Biochemist: What are the sequences?

Structural biologist: The target is a BrnT family toxin from Polynucleobacter tropicus: MDFEWDLAKSNACRNSRNFDFAYVIAIFVDPTLLVEHDQRWDYGEERFRALGIVEGKVYVVVFTRRDKAIRIISARRANGMEVKRYEKNSSSQR

The starting design is a 90-residue minibinder: NLKFLAERLERELRREFKSARAIKHVIGAAEKSGSPEEFLRSLKERYENIGQALRFLSDVFSPSTKEMRESFRRVYKAAVEFVERELRAQ

Computed backbone of the complex, before any changes:
Amino acid sequence: MDFEWDLAKSNACRNSRNFDFAYVIAIFVDPTLLVEHDQRWDYGEERFRALGIVEGKVYVVVFTRRDKAIRIISARRANGMEVKRYEKNSSSQR
Amino acid sequence: NLKFLAERLERELRREFKSARAIKHVIGAAEKSGSPEEFLRSLKERYENIGQALRFLSDVFSPSTKEMRESFRRVYKAAVEFVERELRAQ
């Protein structure tokens, strides 16, 4: 898988949230990754939200597809409801 | 009976599939379920979610990632079919 992103956005994420995009893309090998279509149509390309786990923590990643690459738009920790939604869809992990 | 159902399902899946990770993930759904009907609903939801990820990302996944997810999808499909038959037989 090839990934790309705006470096300034990744640096901003690292500074405010203590992880960068290079770290969080590990969710894409999570076999129970949740992916949903972003239904907002105001930018000429499809956007997606991914809910997945890295090192026991659940993240939300907004991305789009560019040719054969995944472009990361934004990333954050999942909130309590999103964690519960992810856990309903995944195996028990401790 | 949920525990008994999950044990029978695991035995059946191990006869047909080699992916221990996928089977463990399937059986893990029973641990979060309070009834066989909830277990079946969970399996169906997970099966659909795996399929959705493949529909949206199959052309950008590496071959090994795509193959791993397709393996999970096949195991979940077999699990749904098994549990549906068991509940219909009751």

Every structure and outcome we discuss is computed, not measured.

Biochemist: Where does the binder sit?

Structural biologist: Its helix 3 lies against the target's strands, around Val35, Phe48, Phe63 and Ile70. Helix 4 meets the target's loop around Pro31, while helix 2 and part of helix 3 reach the target's C-terminal stretch, from Glu87 onward.

Biochemist: Is the binder's N49E variant predicted to bind more poorly than the starting design?

Structural biologist: Yes, far more poorly. Asn49, on helix 3, rests against the target's Leu34 and Asn89 and hydrogen-bonds to the latter. With glutamate, no reliable complex emerges. Perhaps a longer, charged side chain cannot replace a compact amide that both donates and accepts hydrogen bonds.

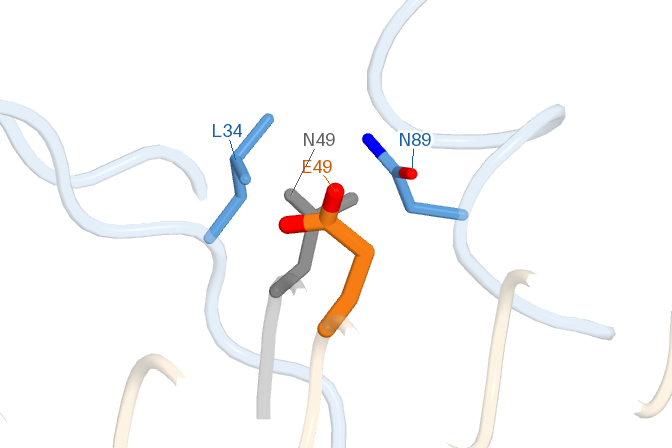
N49E beside the target's Leu34 and Asn89, with the old side chain gray, the new one orange and target residues blue. Here and below, any dashes link polar atoms that lie close in one sampled model; a bond that most other predictions lack is treated as absent in the text.

Biochemist: In which direction does F56I push binding?

Structural biologist: Upward, in the prediction, so it becomes the running best. Phe56, on helix 3, touches the target's Val35, Glu36, His37 and Phe48, and its backbone hydrogen-bonds to Arg65. Isoleucine keeps all but His37. The binder's Leu57 now reaches the target's Ile70, although the binder's Asp59 loses its salt bridge to Arg65. The smaller hydrophobic side chain may let the helix settle better against the strands.

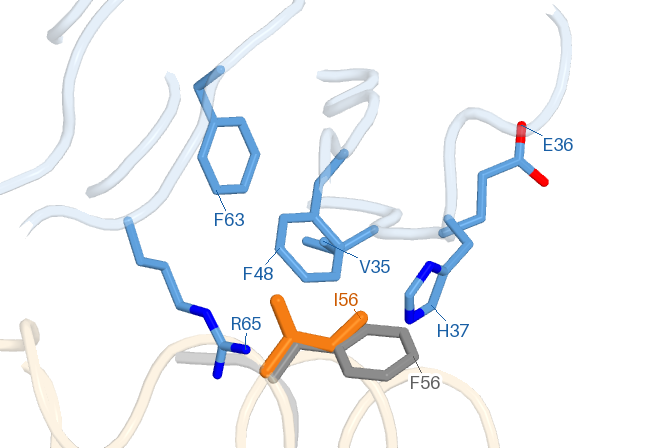
F56I among the target's Val35, Glu36, His37, Phe48, Phe63 and Arg65.

Biochemist: Before I put K32R on the order sheet, does it hurt binding?

Structural biologist: No, it's predicted to be essentially neutral, and we keep lysine. From helix 2, Lys32 hydrogen-bonds to the target's backbone at Glu87 and Ser90. Arginine keeps the Glu87 bond and leans on that residue, but lets go of Ser90, and the binder's His25 loses its backbone bond to the target's Ser91. Either long, positive side chain seems to serve.

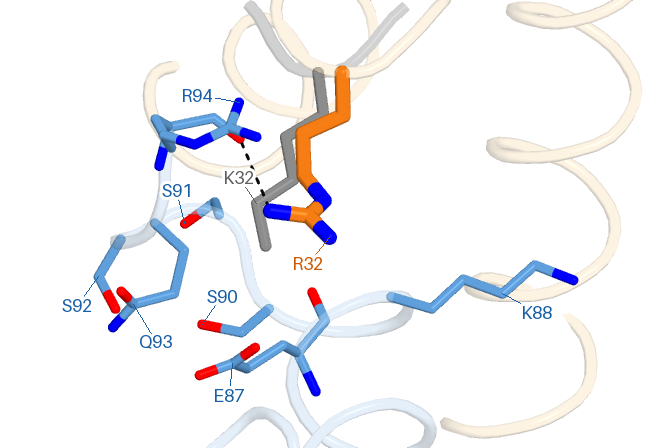
K32R along the target's C-terminal stretch, Glu87, Lys88 and Ser90 through Arg94.

Biochemist: Is R46K something I'd regret ordering?

Structural biologist: Probably; predicted binding gets worse. Arg46, on helix 3, hydrogen-bonds to the target's backbone at Lys88 and Ser90 and lies against Asn89 and Ser90. Lysine only grazes that area, and the salt bridge from the binder's Glu45 to Lys88 is among the other losses. The charge is unchanged, so arginine's reach and broad hydrogen-bonding head probably matter.

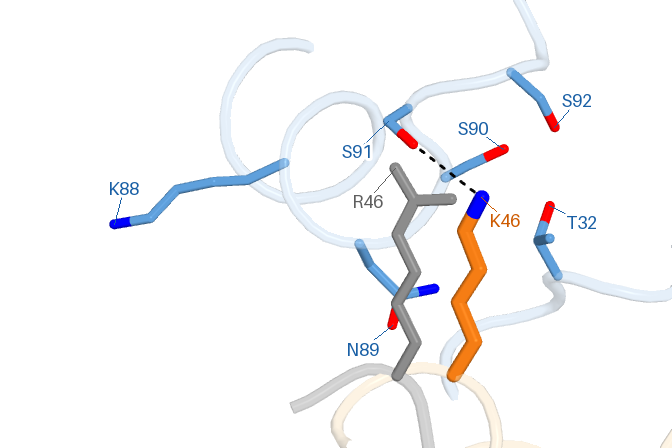
R46K near the target's Thr32 and Lys88 through Ser92.

Biochemist: Is the variant with E31K and A53Y a poorer binder than the running best?

Structural biologist: Yes, a much poorer one by prediction, with no dependable docking. Glu31, on helix 2, has no consistent target contact in the running best, while Ala53, on helix 3, sits against the target's Val35. I suspect tyrosine is too big there, but the accompanying charge reversal could also be responsible.

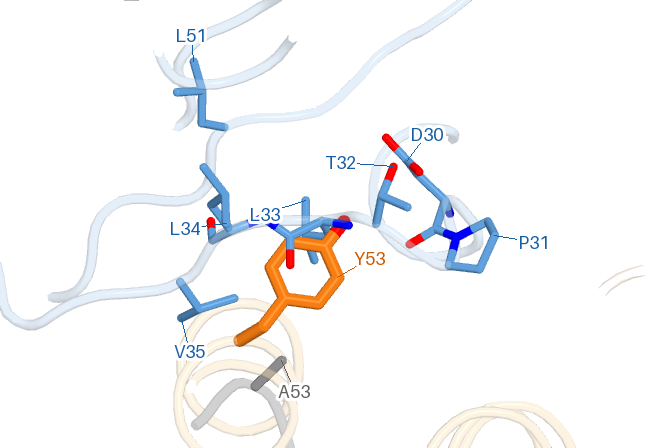
A53Y, overlaid on the earlier design's pose, with the target's Asp30 through Val35 and Leu51.

Biochemist: Which way does F72K move binding?

Structural biologist: Downward, according to the prediction. Phe72, on helix 4, covers the target's Pro31, whereas lysine merely brushes Pro31 and Thr32. The binder's Arg21 also leaves Pro31, and its Gln52 loses a bond to the target's Val35 backbone, though Ile56 gains contact with the target's Phe63. A charge may be unwelcome beside the nonpolar proline ring.

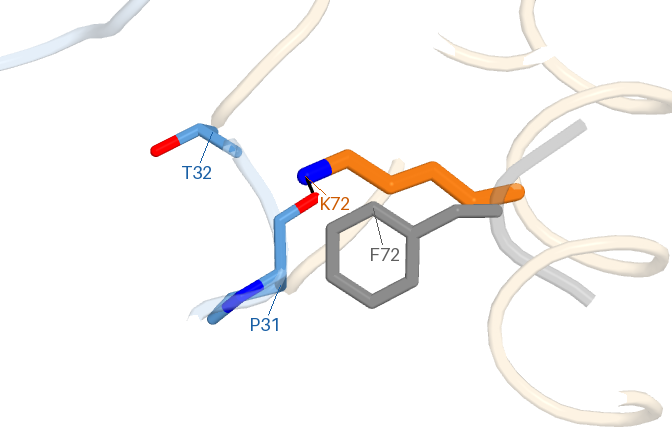
F72K next to the target's Pro31 and Thr32.

Biochemist: Before I order L57W with F72E, does the pair hurt binding?

Structural biologist: Yes, predicted binding suffers badly, and the binder finds no convincing position. Leu57, on helix 3, normally nestles among the target's Phe28, Phe63 and Ile70. Tryptophan could overfill that patch, while glutamate replaces the ring on the target's Pro31 with a charge. This variant cannot separate those effects.

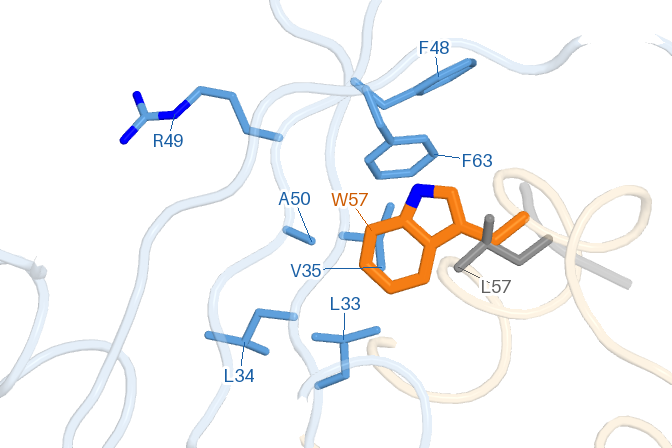
L57W, overlaid on the earlier design's pose, with the target's Leu33, Leu34, Val35, Phe48, Arg49, Ala50 and Phe63.

Biochemist: Would I regret ordering D59L?

Structural biologist: Probably; binding is predicted to weaken. Aspartate and leucine at this helix 3 position both just skim the target's Lys68, so the local contacts don't explain it. Farther away, the binder's Arg69 gains contact with the target's Pro31, but its His25, Lys32 and Arg46 each lose some hold on the target's C-terminal stretch.

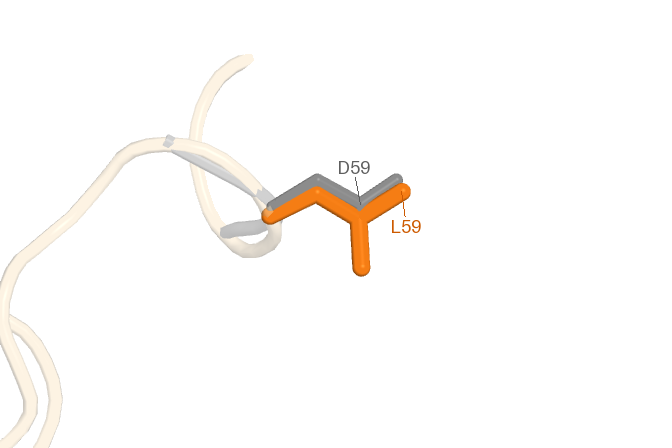
D59L, with no target residue near enough to be drawn.

Biochemist: Is the L57Y variant a poorer binder than the running best?

Structural biologist: Yes, far poorer in the prediction. Leucine's fit against the target's Phe28, Phe63 and Ile70 gives way to a complex that can't be placed with confidence. Here the substitution stands alone, and it suggests that this hydrophobic patch has little room for a large ring with a polar tip.

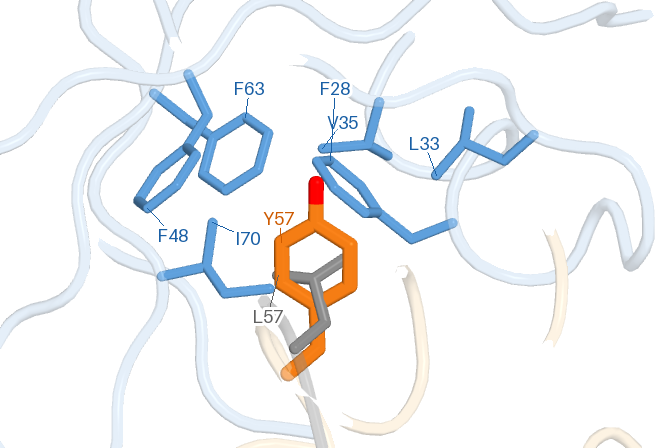
L57Y among the target's Phe28, Leu33, Val35, Phe48, Phe63 and Ile70.

Biochemist: In which direction do H25Y and S62L together push binding?

Structural biologist: Upward, as modelled, and both enter the running best. His25, on helix 2, touches the target's Ser91 and bonds to it through its own backbone. Tyrosine gives up that bond but spreads across Pro31, Thr32 and Ser91. In the loop after helix 3, Ser62 hardly reaches the target's Met1, whereas leucine rests on Asp2. The binder's Ile56 also picks up the target's Phe63. Broader packing may explain the gain, but neither substitution can claim it alone.

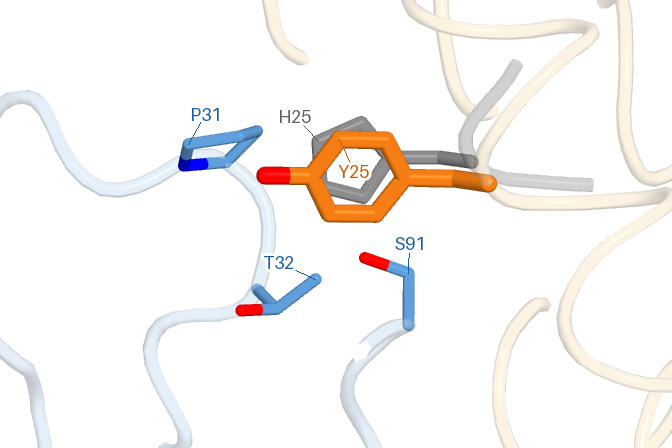
H25Y with the target's Pro31, Thr32 and Ser91.

Biochemist: Before R69I goes on the order sheet, does it hurt binding?

Structural biologist: Yes, predicted binding drops sharply. Arg69 extends from helix 4 to hydrogen-bond with the target's backbone at Phe28 and Asp30. Isoleucine is shorter, has no side-chain donor and scarcely meets Pro31, and the binder's Tyr25 slips off that proline too. The arginine appears to anchor this target loop.

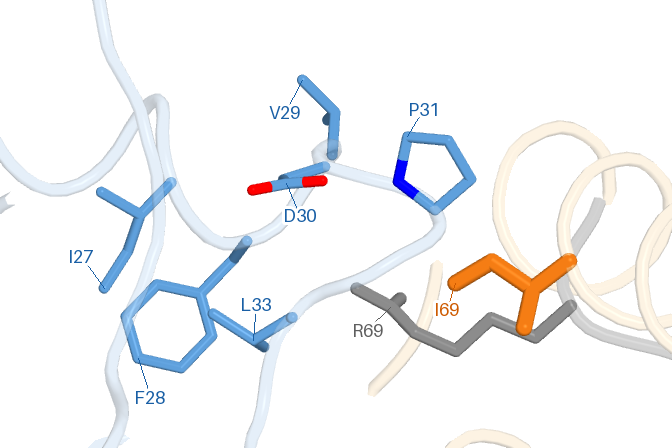
R69I beside the target's Ile27 through Pro31 and Leu33.

Biochemist: Is R46Y one I'd regret ordering?

Structural biologist: Very likely; predicted binding is far worse. In the running best, Arg46 bonds to the target's Lys88 backbone and lies along Asn89 and Ser90. Tyrosine instead bonds to the Pro31 backbone and touches Thr32. That new hydrogen bond apparently cannot make up for releasing the C-terminal stretch.

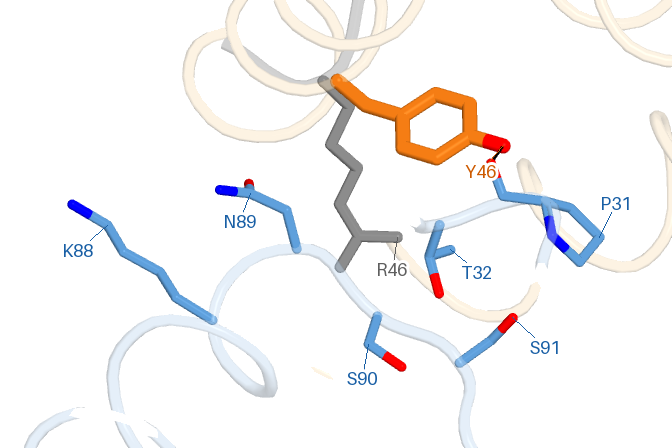
R46Y with the target's Pro31, Thr32 and Lys88 through Ser91.

Biochemist: Is the F72M variant a poorer binder than the running best?

Structural biologist: No, it is predicted to bind better, and it becomes the running best. Methionine trades phenylalanine's packing on the target's Pro31 for a light touch on Pro31 and Thr32, and the binder's Arg21 leaves Pro31. Lysine did much the same and fared worse, so local contacts don't explain the gain, though staying uncharged may help. The new contacts are elsewhere: the binder's Lys24 and Ile27 meet the target's Gln93, with Lys24 adding a backbone-to-backbone hydrogen bond.

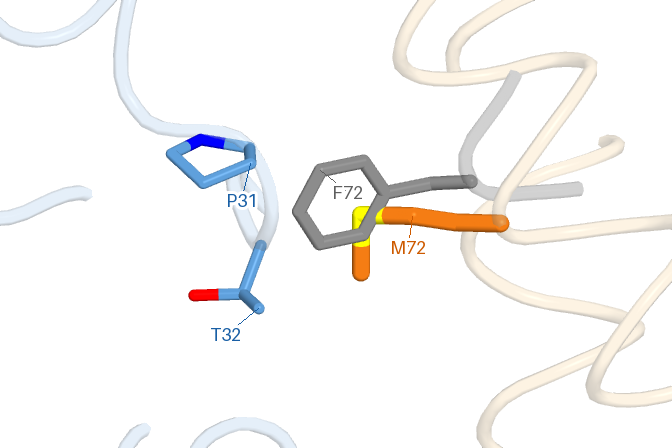
F72M next to the target's Pro31 and Thr32.

Biochemist: Which way does R46L push binding?

Structural biologist: Steeply downward, in the prediction. Arg46 now bonds to the target's backbone at Lys88, Asn89 and Ser91, and to the Ser91 side chain. Leucine retains only the packing against Asn89. The binder's Arg21 and Met72 gain contact with the target's Pro31, but Lys24 and Ile27 release Gln93. As with lysine and tyrosine, the missing arginine bonds are the likely cause.

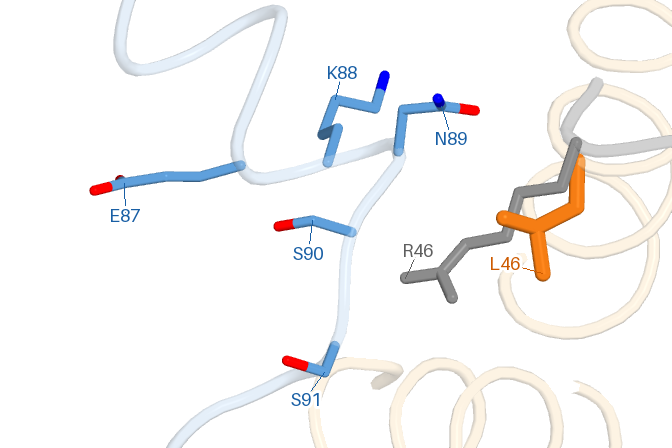
R46L along the target's Glu87 through Ser91.

Biochemist: Before I order Y25L with A29E, does that combination hurt binding?

Structural biologist: Yes, predicted binding suffers greatly. Both sit on helix 2. Tyr25 currently lies against the target's Thr32, Ser90 and Ser92; leucine keeps Thr32 and otherwise touches Ser91, bonding to it through the binder's backbone. Ala29 is only just within reach of Ser91, and glutamate adds little beyond grazing Ser90. New packing appears on the target's Met1 and Pro31, but the hold on Gln93 goes. Either the lost ring or the added charge could be responsible.

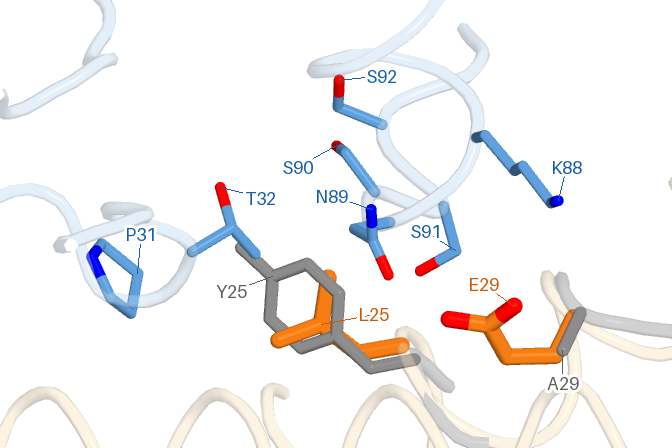
Y25L and A29E with the target's Pro31, Thr32 and Lys88 through Ser92.

Biochemist: Would I regret ordering G28T with S42D?

Structural biologist: Probably; the predicted loss is large. Gly28, on helix 2, bonds through its backbone to the target's Ser91, while threonine makes only glancing contact with Ser91 and Ser92. On helix 3, aspartate turns Ser42's faint contact with the target's Lys88 into a salt bridge. The binder's Lys32 regains its bond to the target's Glu87, yet Lys24 loses Gln93 and Tyr25 loses Ser90. Threonine may crowd the target chain, though I can't exclude the aspartate as a cause.

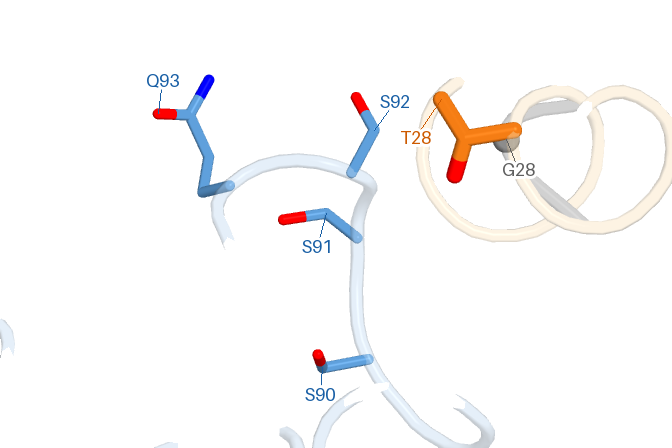
G28T beside the target's Ser90 through Gln93.

Biochemist: Is the variant with G28A and Q52E a poorer binder than the running best?

Structural biologist: Yes, predicted to be much poorer. Alanine touches the target's Ser91 but lacks glycine's backbone bond, and the binder's Lys24 and Ile27 again lose the target's Gln93. Gln52, on helix 3, lightly touches the target's Val35, Glu36 and His37; glutamate just brushes Val35. Even a methyl group may be too much at position 28, but a negative charge near Glu36 could also cost something.

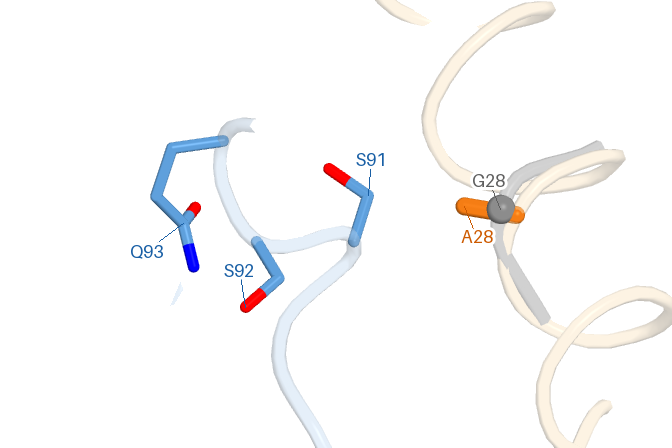
G28A beside the target's Ser91, Ser92 and Gln93.

Biochemist: Which design comes out best overall?

Structural biologist: The one carrying H25Y, F56I, S62L and F72M. It is predicted to bind far better than the starting design, with a confidently modelled interface: NLKFLAERLERELRREFKSARAIKYVIGAAEKSGSPEEFLRSLKERYENIGQALRILSDVFLPSTKEMRESMRRVYKAAVEFVERELRAQ

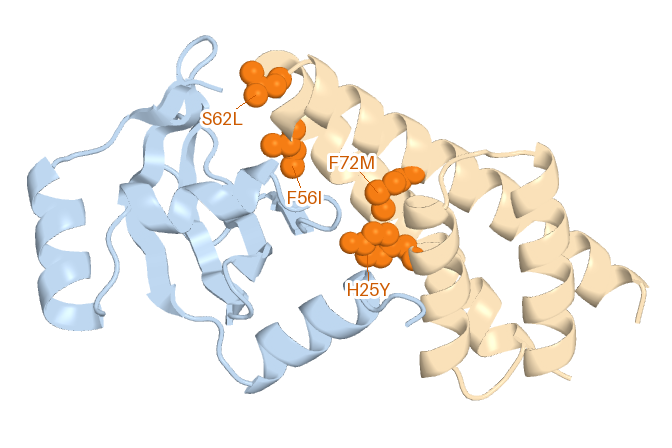
The whole final complex, with the target pale blue, the binder pale orange and side chains that differ from the start as orange spheres.

Biochemist: So what does this target want from a binder?

Structural biologist: The predictions favor moderately sized hydrophobic side chains against the target's strands: the binder's Ile56 and Leu57, with Ala53 and Val60 alongside. Isoleucine outperforms phenylalanine at 56, and tyrosine is one to avoid at 57.

Around that patch, they favor arginines that hydrogen-bond to the target's backbone: the binder's Arg69 at Phe28 and Asp30, and its Arg46 along the C-terminal stretch, where lysine, tyrosine and leucine all fall short. Binder position 49 prefers asparagine to glutamate, 59 prefers aspartate to leucine, and 32 accepts lysine or arginine. At 72, near the target's Pro31, methionine does best and lysine is unfavorable.

The binder's Tyr25, Leu62 and Gly28 are worth keeping, though the evidence comes only from paired substitutions. Above all, the predictions argue against changes that cost the arginines their backbone bonds or loosen the binder's hold on the target's C-terminal stretch.